Side-chain requirements for a nanobody against FliJ

A helical surface that mixes aromatic, aliphatic and charged side chains poses a particular chemical problem: a binder must cover the nonpolar groups without stranding the polar ones away from water. The target here, the flagellar protein FliJ from Jeongeupia, presents such a surface to a nanobody. No affinity measurements or experimental structures underlie this account; the structures and outcomes are all predictions.

The target sequence is MAKFRFEFLLEMAQEARERAVAAMSEAQAAEQGARDRLAQIRHYADEYRQRLTRSAQAGITVVQFRDYQLFLGKLDDATKQQAAEVARLAGETEAALARFAECEKKLKAYEALKTRHASQQSKLELAREQKLLDEFNSRRR

The starting nanobody is DVQLQESGGGLVQAGGSLRLSCAASGSISSFNITGWWRQAPGKEREFVARIFRFLGTELADSVKGRFTISIDSAENTLALQMNRLKPEDTAVYYCFAFRDRSYWGQGTQVTVSS

Here is the predicted structure of the unmutated complex.
């Protein structure tokens, strides 16, 4: 039996693609979680800024204003830190997507070679069957 | 409308430990800033430790490494764990909470003997 000489490399490419899919899924989930946390921080900060505005319109003390600004400042710092984390994780997602695309390209190349090999084997088998059939028919006579 | 009540103060030897608790009539975890301040005789009230909701803690330099602040959501209390106490830590300790206005407890005395 003629064995497809790249079968081992095809199997390796399939395994690499599967690992790349898993890594991509993990990176996407981590990025989404970080984006959800950033959205939560921003939403809370927006609500608290609105509360400060309403309190200021009703009249607030200097101490109250200072404590509002203290907490809003901490929220701004947390927003910047979380935005940086989202950016880092987005970079990891881009890297995982690029790795997956490379693995997919290699897998498709080996699949094409396997298809060509299978077509050549089919042509050889059909030619052999025709030769045997022709030999059989010439004997009847 | 929120009432804060401190407990856990007392007399302790230098090097000892105390744990202060602050009970709130409302949800302690809903405040944006919670913390502890202290006032020694003849001195101004000074910052000790605070928690910023969702964002972490801050401690005064004089207590870093010795004090720990936390919220116990199940007990609805703010806690201050004070280790390796010094005579300089002697003061009335006040619980503090802020959302859109300030709330203060009545204070609890901590006395550290040499």
């Amino acid at each position: 039996m003629a064995k497809f000489r790249f079968e081992f490399l095809l199997e390796m490419a399939q395994e690499a693609r599967e690992r790349a899919v898993a890594a991509m899924s993990e990176a996407q989930a981590a990025e989404q979680g970080a984006r959800d946390r950033l959205a939560q921080i921003r939403h809370y900060a927006d609500e608290y800024r609105q509360r400060l505005t309403r309190s200021a319109q009703a009249g607030i003390t200097v101490v109250q204003f200072r404590d509002y600004q203290l907490f809003l400042g901490k929220l701004d710092d947390a927003t910047k830190q979380q935005a940086a984390e989202v950016a880092r994780l987005a970079g990891e997602t881009e890297a995982a997507l690029a790795r997956f695309a490379e693995c997919e390209k290699k897998l498709k190349a080996y699949e094409a070679l396997k298809t060509r090999h299978a077509s050549q084997q089919s042509k050889l088998e059909l030619a052999r069957e025709q030769k045997l059939l022709d030999e059989f028919n010439s004997r009847r006579r | 409308d929120v009432q804060l009540q401190e407990s856990g103060g007392g007399l302790v030897q230098a090097g000892g430990s105390l744990r202060l608790s602050c009970a709130a009539s409302g949800s302690i975890s809903s405040f944006n800033i919670t913390g502890w301040w202290r006032q020694a005789p003849g001195k101004e009230r000074e910052f000790v430790a605070r928690i910023f909701r969702f964002l972490g803690t801050e401690l005064a330099d004089s207590v870093k490494g010795r004090f720990t602040i936390s919220i116990d959501s199940a007990e609805n209390t703010l806690a201050l764990q004070m280790n390796r106490l010094k005579p300089e830590d002697t003061a009335v300790y006040y619980c503090f909470a802020f959302r859109d206005r300030s709330y203060w407890g009545q204070g609890t005395q901590v006395t550290v003997s040499s």

Residues are numbered sequentially along each chain, without an antibody numbering scheme. In the starting model, the binder's CDR1 places N32 against target Y44, Y48 and F71, and I33 against D67, L70 and F71. In CDR2, binder residues 52 to 55 cover target Y44, L70, F71, K74 and L75. In CDR3, binder residues 98 to 100 reach target Y48, Q64, D67 and Y68. Each trial applies swaps chosen by a script to the baseline, the best design at that point.

Trial 1. One would expect the F52D/F54Y variant to bind far more weakly than the baseline. In CDR2, F52 lies against target L70, F71 and K74, and F54 against Y44; the variant has no reliable pose. Aspartate plausibly suits the nonpolar L70 and F71 poorly, although its effect cannot be separated from that of the hydroxyl added at 54.

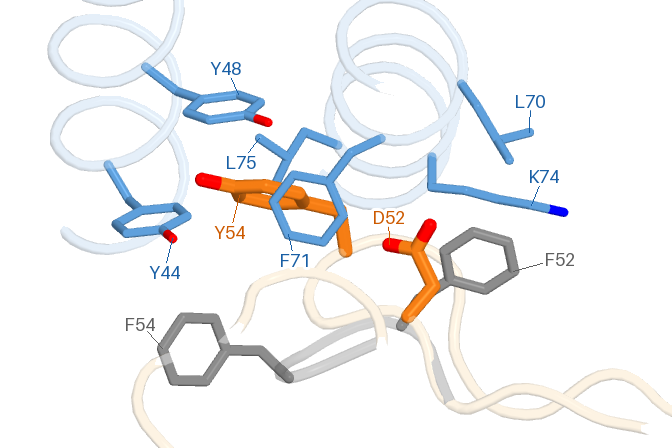
F52D/F54Y laid onto the baseline pose near target Y44, L70, F71 and K74, with old side chains gray, new ones orange and target residues blue. The close-ups each come from a single predicted structure, whose polar contacts are dashed; some don't hold up in repeat predictions, and the text doesn't count them.

Trial 2. If R53S/F98Y/D100Q is made, the binder is predicted to bind much worse. In the baseline, R53 of CDR2 hydrogen-bonds to target Y44 and touches F71, while in CDR3 F98 rests on Q64, D67 and Y68, and D100 on Y68. The variant cannot be placed with confidence, and with two loops altered no single swap can be blamed.

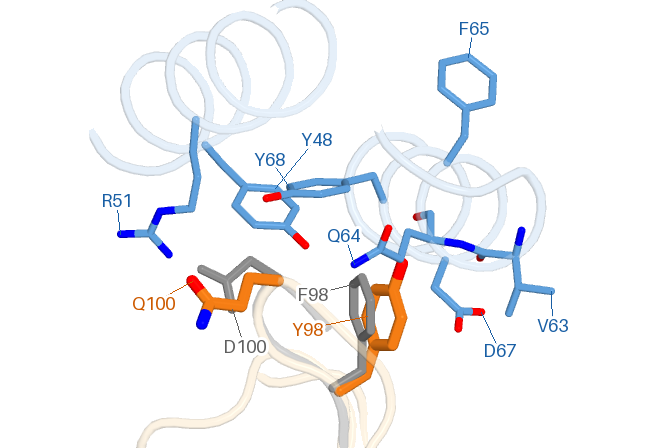
F98Y and D100Q laid onto the baseline pose near target Q64, D67 and Y68.

Trial 3. The D100H variant gives a predicted loss of affinity. The CDR3 aspartate touches target Y68, whereas the histidine variant has no dependable pose. The acid's charge or small size may help organize the loop, but that contact alone does not explain the loss.

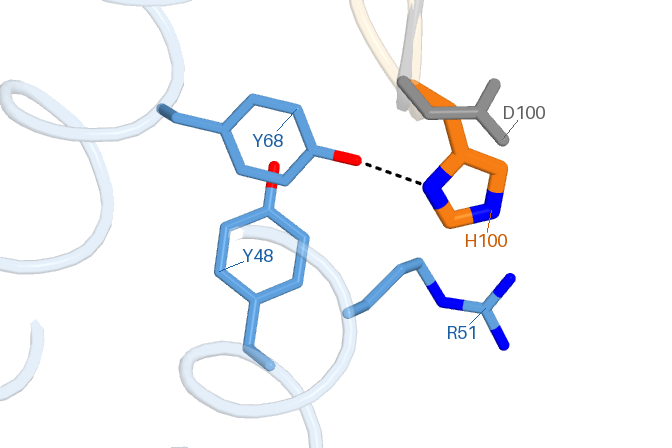
D100H beside target Y48, R51 and Y68.

Trial 4. In essence, R53G/F98I/R99K pushes predicted binding sharply downward. The swaps remove the R53 side chain from target Y44 and F71, take the F98 ring from Y68, and alter R99, whose backbone hydrogen-bonds to Y48. No convincing complex results. Lysine could in principle keep a backbone bond, so the lost side-chain packing is the likelier cause.

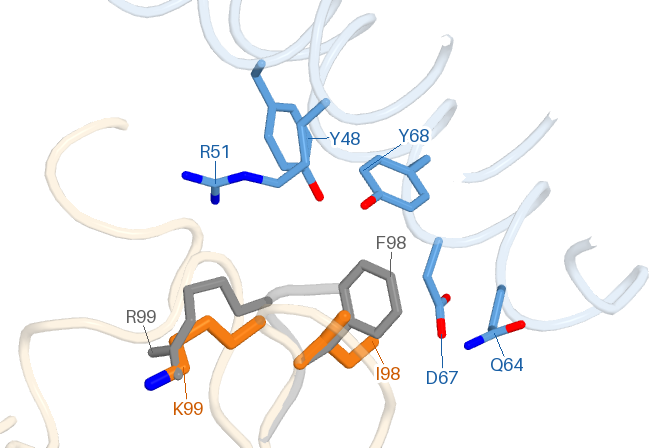
F98I and R99K laid onto the baseline pose near target Y48, R51, D67 and Y68.

Trial 5. Taken alone, the N32Q/T34V variant may well bind far less tightly than the baseline, according to the prediction. In CDR1, N32 hydrogen-bonds to target Y44 amid the rings of Y44, Y48 and F71, while T34 makes no lasting target contact. The variant's placement is uncertain. A longer amide may crowd those rings, or valine may disturb the loop from within.

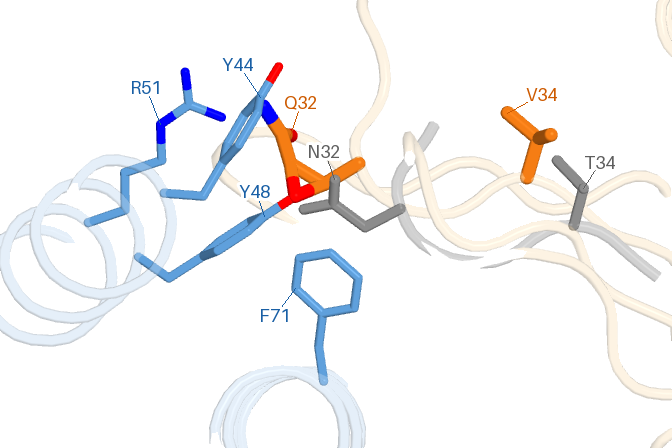
N32Q/T34V with target Y44, Y48 and F71.

Trial 6. The computed estimate is that L55S/F98Y weakens binding. L55 in CDR2 meets target F71, K74 and L75, a patch that serine would probably cover poorly, and tyrosine adds a hydroxyl to the CDR3 ring lying by D67 and Y68. Without a trustworthy pose, either swap could be responsible.

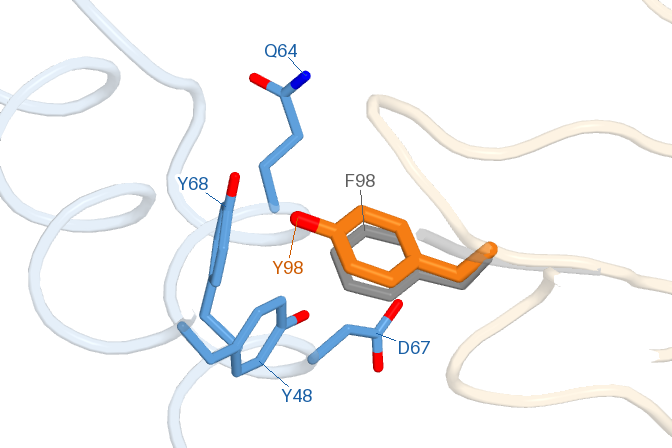
F98Y laid onto the baseline pose near target Q64, D67 and Y68.

Trial 7. One would expect the N32G/L55V variant to bind more tightly than the baseline. G32 gives up the asparagine's aromatic contacts and its bond to target Y44, and forms a backbone hydrogen bond to Y48. V55 keeps K74 and L75 but leaves F71. Elsewhere, binder F54 reaches target Q40 and S102 hydrogen-bonds to D67, while I33 loses L70, and R53 trades its Y44 bond and F71 contact for packing on Y44. The smaller residues may let the loops settle more favorably, though neither can be credited separately. Both enter the baseline.

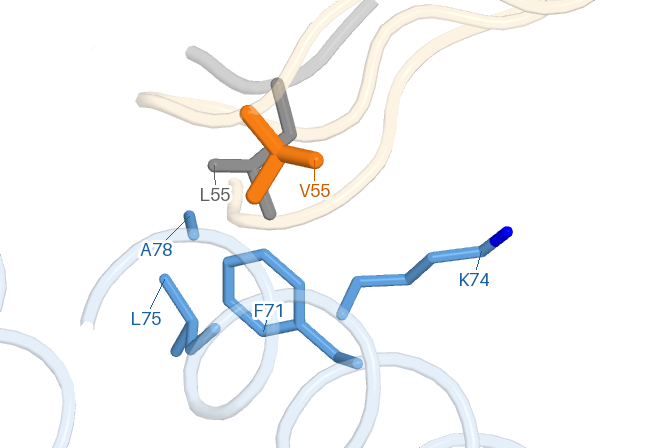
L55V beside target F71, K74, L75 and A78.

Trial 8. If R53I/R99G is made, binding is expected to be far worse. R53 now rests on target Y44, and R99 keeps its backbone bond to Y48 despite lying near the like-charged R51. The variant has no credible pose. Glycine removes that repulsion but may loosen CDR3, and branched isoleucine may fit awkwardly in CDR2.

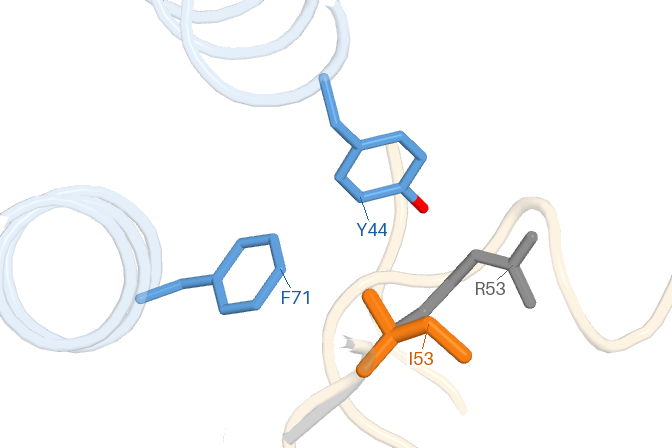
R53I beside target Y44 and F71.

Trial 9. For the F31L variant, the prediction is a loss of affinity. F31 in CDR1 only grazes target Y44 and Y48, and leucine grazes Y44 alone. The backbones of binder S30 and G32 gain hydrogen bonds to Y44, and F54 reaches I41, so the contacts do not account for the decline. The ring may help shape its own loop.

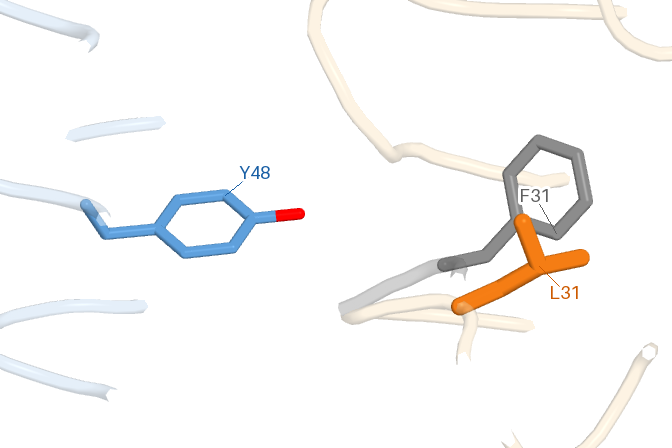
F31L beside target Y48.

Trial 10. Essentially, R53S leaves predicted binding about where it was. Serine touches target Y44 as arginine does, and binder F98 gains contact with Y48. The long, charged side chain therefore appears dispensable in this background. The baseline keeps R53.

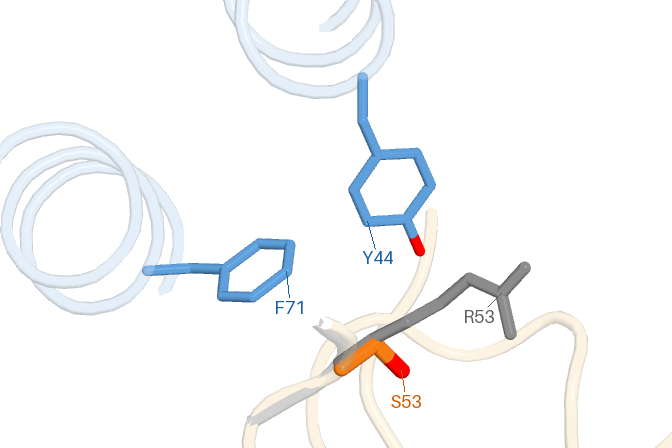
R53S beside target Y44 and F71.

Trial 11. Considered by itself, the G32K/F52L variant is predicted to bind far less tightly than the baseline. Lysine puts a long cation where the G32 backbone bonds to target Y48, and leucine removes the flat ring lying on L70, F71 and K74. No reliable pose emerges; crowding in CDR1 and poorer packing in CDR2 are both plausible.

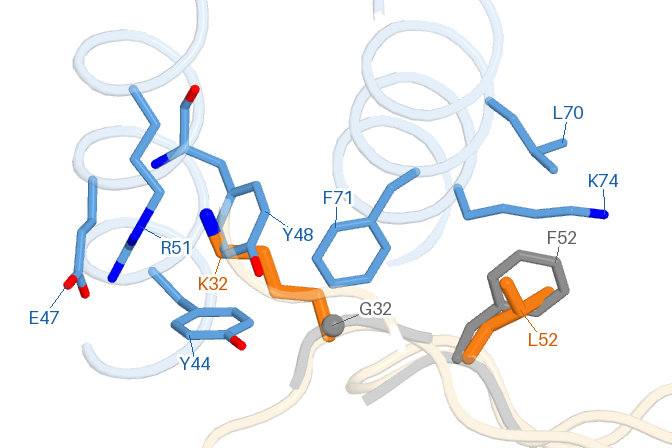
G32K/F52L laid onto the baseline pose near target Y48, R51, L70, F71 and K74.

Trial 12. The modelling suggests that F54W/F98D/R99Q weakens binding. The pose shifts. F54 touches target Q40 and Y44, with a backbone bond to R37, whereas W54 spreads across R37, Q40, I41, Y44 and L75. D98 exchanges packing on D67 and Y68 for a hydrogen bond to Y44 and a salt bridge with R51. Q99 loses the Y48 bond and only brushes Y44 and R51. Binder R53 leaves Y44 and bonds to Q40, G32 loses Y48, and F52 loses L70. The new interactions apparently do not compensate for those displaced.

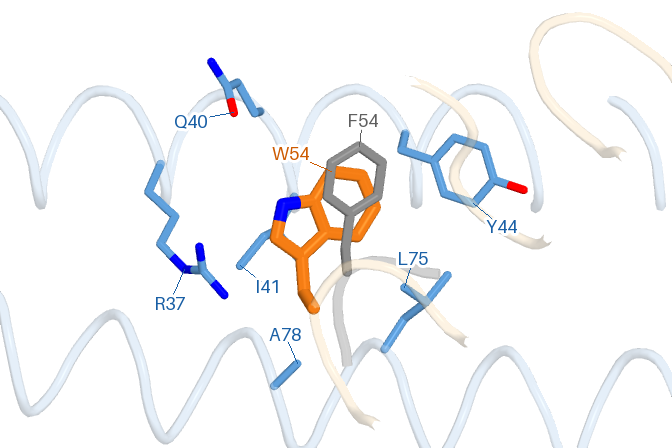
F54W with target R37, Q40, I41, Y44 and L75.

Trial 13. One would expect the R50Q/E58I/F96Y variant to bind much more weakly than the baseline. In CDR2, E58 forms a salt bridge with target K74 and R50 skims L70; in CDR3, F96 skims D67. The variant finds no secure placement. Isoleucine cannot pair with the lysine's charge, which is the most evident cost, although the other swaps may disturb the support for the loops.

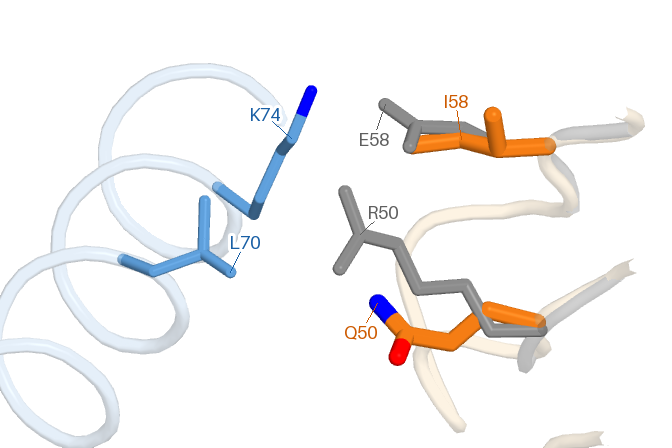
E58I and R50Q laid onto the baseline pose near target L70 and K74.

Trial 14. If I33F is made, the nanobody is predicted to bind better. In the baseline, this CDR1 isoleucine packs only against target F71, whereas phenylalanine spans D67, L70 and F71. These lie on neighboring helical turns, and the broader ring probably covers them more completely. The gain belongs to this single swap, which joins the baseline.

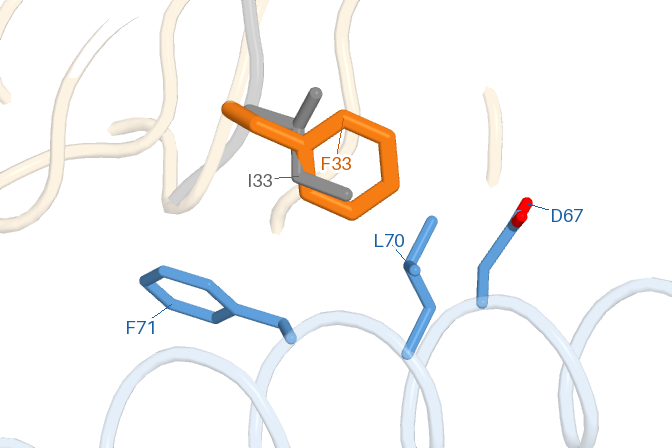
I33F beside target D67, L70 and F71.

Trial 15. The R53Q/F54L/S102A variant yields a predicted gain in affinity. In CDR2, Q53 keeps target Y44 and adds F71. F54 rests only on Y44 in this baseline, while L54 packs against Q40, I41 and Y44 and bonds to R37 through its backbone, a bond that phenylalanine also makes in an earlier model. In CDR3, A102 loses the serine's hydrogen bond to D67 and scarcely touches it. Better CDR2 packing may outweigh that loss, but the contributions are not separable. All three swaps are carried forward.

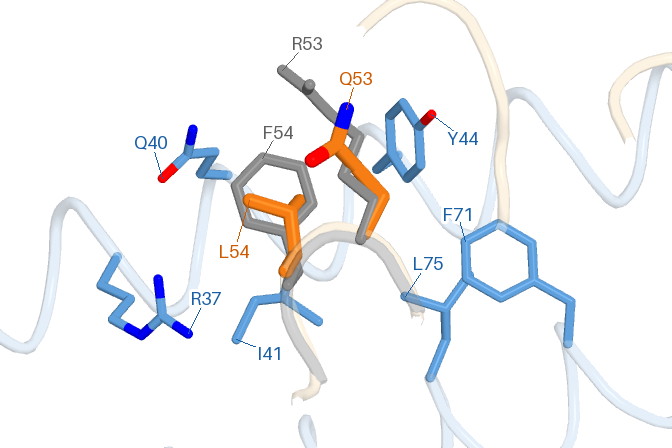
R53Q and F54L with target R37, Q40, I41, Y44 and F71.

Trial 16. Put simply, S30A/F52R drives predicted binding steeply downward. S30 in CDR1 makes only slight contact with target Y44 and Y48, whereas F52 sits on L70, F71 and K74. The variant has no well-defined pose. Arginine is the likelier cause, since it would bring positive charge onto a nonpolar patch beside a lysine.

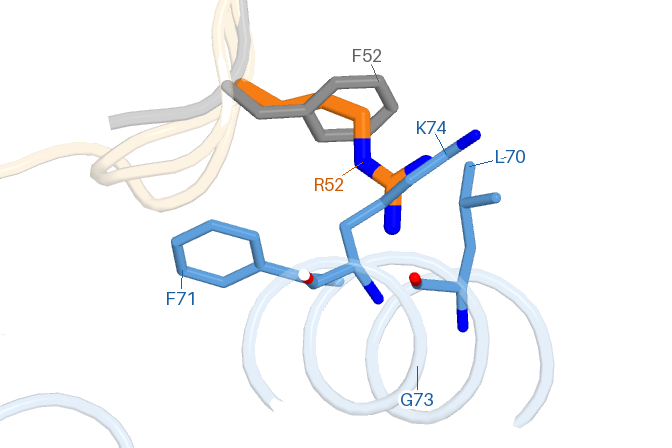
F52R laid onto the baseline pose near target L70, F71 and K74.

Trial 17. On its own, the R50Q/F52T variant may well bind far less tightly than the baseline, as modelled. Both swaps lie in CDR2, where R50 just reaches target L70 and F52 covers L70, F71 and K74. The complex cannot be modelled confidently. Threonine is probably too small to replace the ring, although R50Q, also present in trial 13, may contribute.

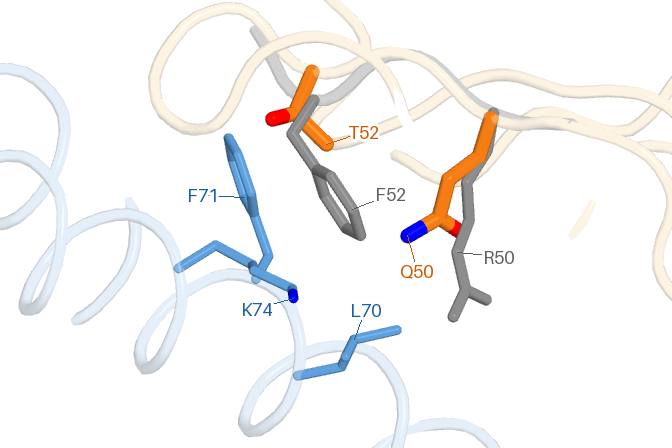
R50Q/F52T laid onto the baseline pose near target L70, F71 and K74.

The best design overall is that of trial 15, which carries N32G/I33F/R53Q/F54L/L55V/S102A. It is predicted to bind far better than the starting nanobody, with moderate confidence in the modelled interface.

Its sequence is DVQLQESGGGLVQAGGSLRLSCAASGSISSFGFTGWWRQAPGKEREFVARIFQLVGTELADSVKGRFTISIDSAENTLALQMNRLKPEDTAVYYCFAFRDRAYWGQGTQVTVSS

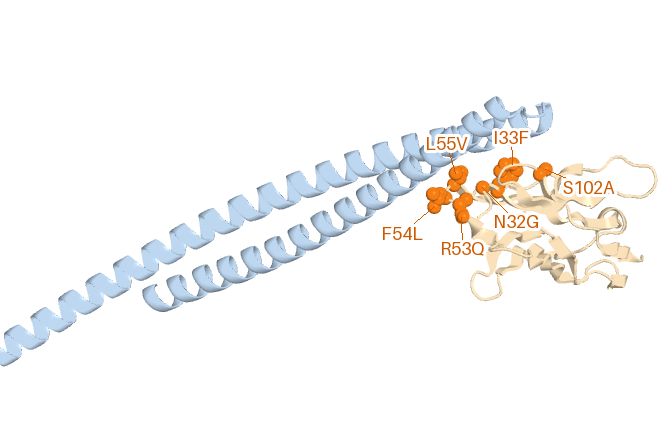
The final complex, with the target pale blue, the binder pale orange and the side chains that differ from the start as orange spheres.

The predictions favor aromatic cover for target L70 and F71, supplied by binder F33 and F52. The evidence is direct at 33. At 52, acidic, basic, aliphatic and small polar replacements all accompany large predicted losses, though always alongside another swap. Around this core, the favored design has glycine at 32, its backbone bonded to target Y48, leucine at 54 against Q40, I41 and Y44, and valine at 55 against K74 and L75. Position 53, on target Y44, needs no positive charge and accepts serine or glutamine.

The predictions also favor retaining binder E58 opposite target K74, F98 on D67 and Y68, and R99 with its backbone bond to Y48, although none is tested singly. Binder D100 and R101 meet target Q64 in the final model, and single swaps argue for keeping both D100 and the peripheral F31. On this evidence, a designer should avoid long side chains at 32, removal of the ring at 52 or 98, and new polar pairings that come at the cost of packing on the target's L70 and Y68.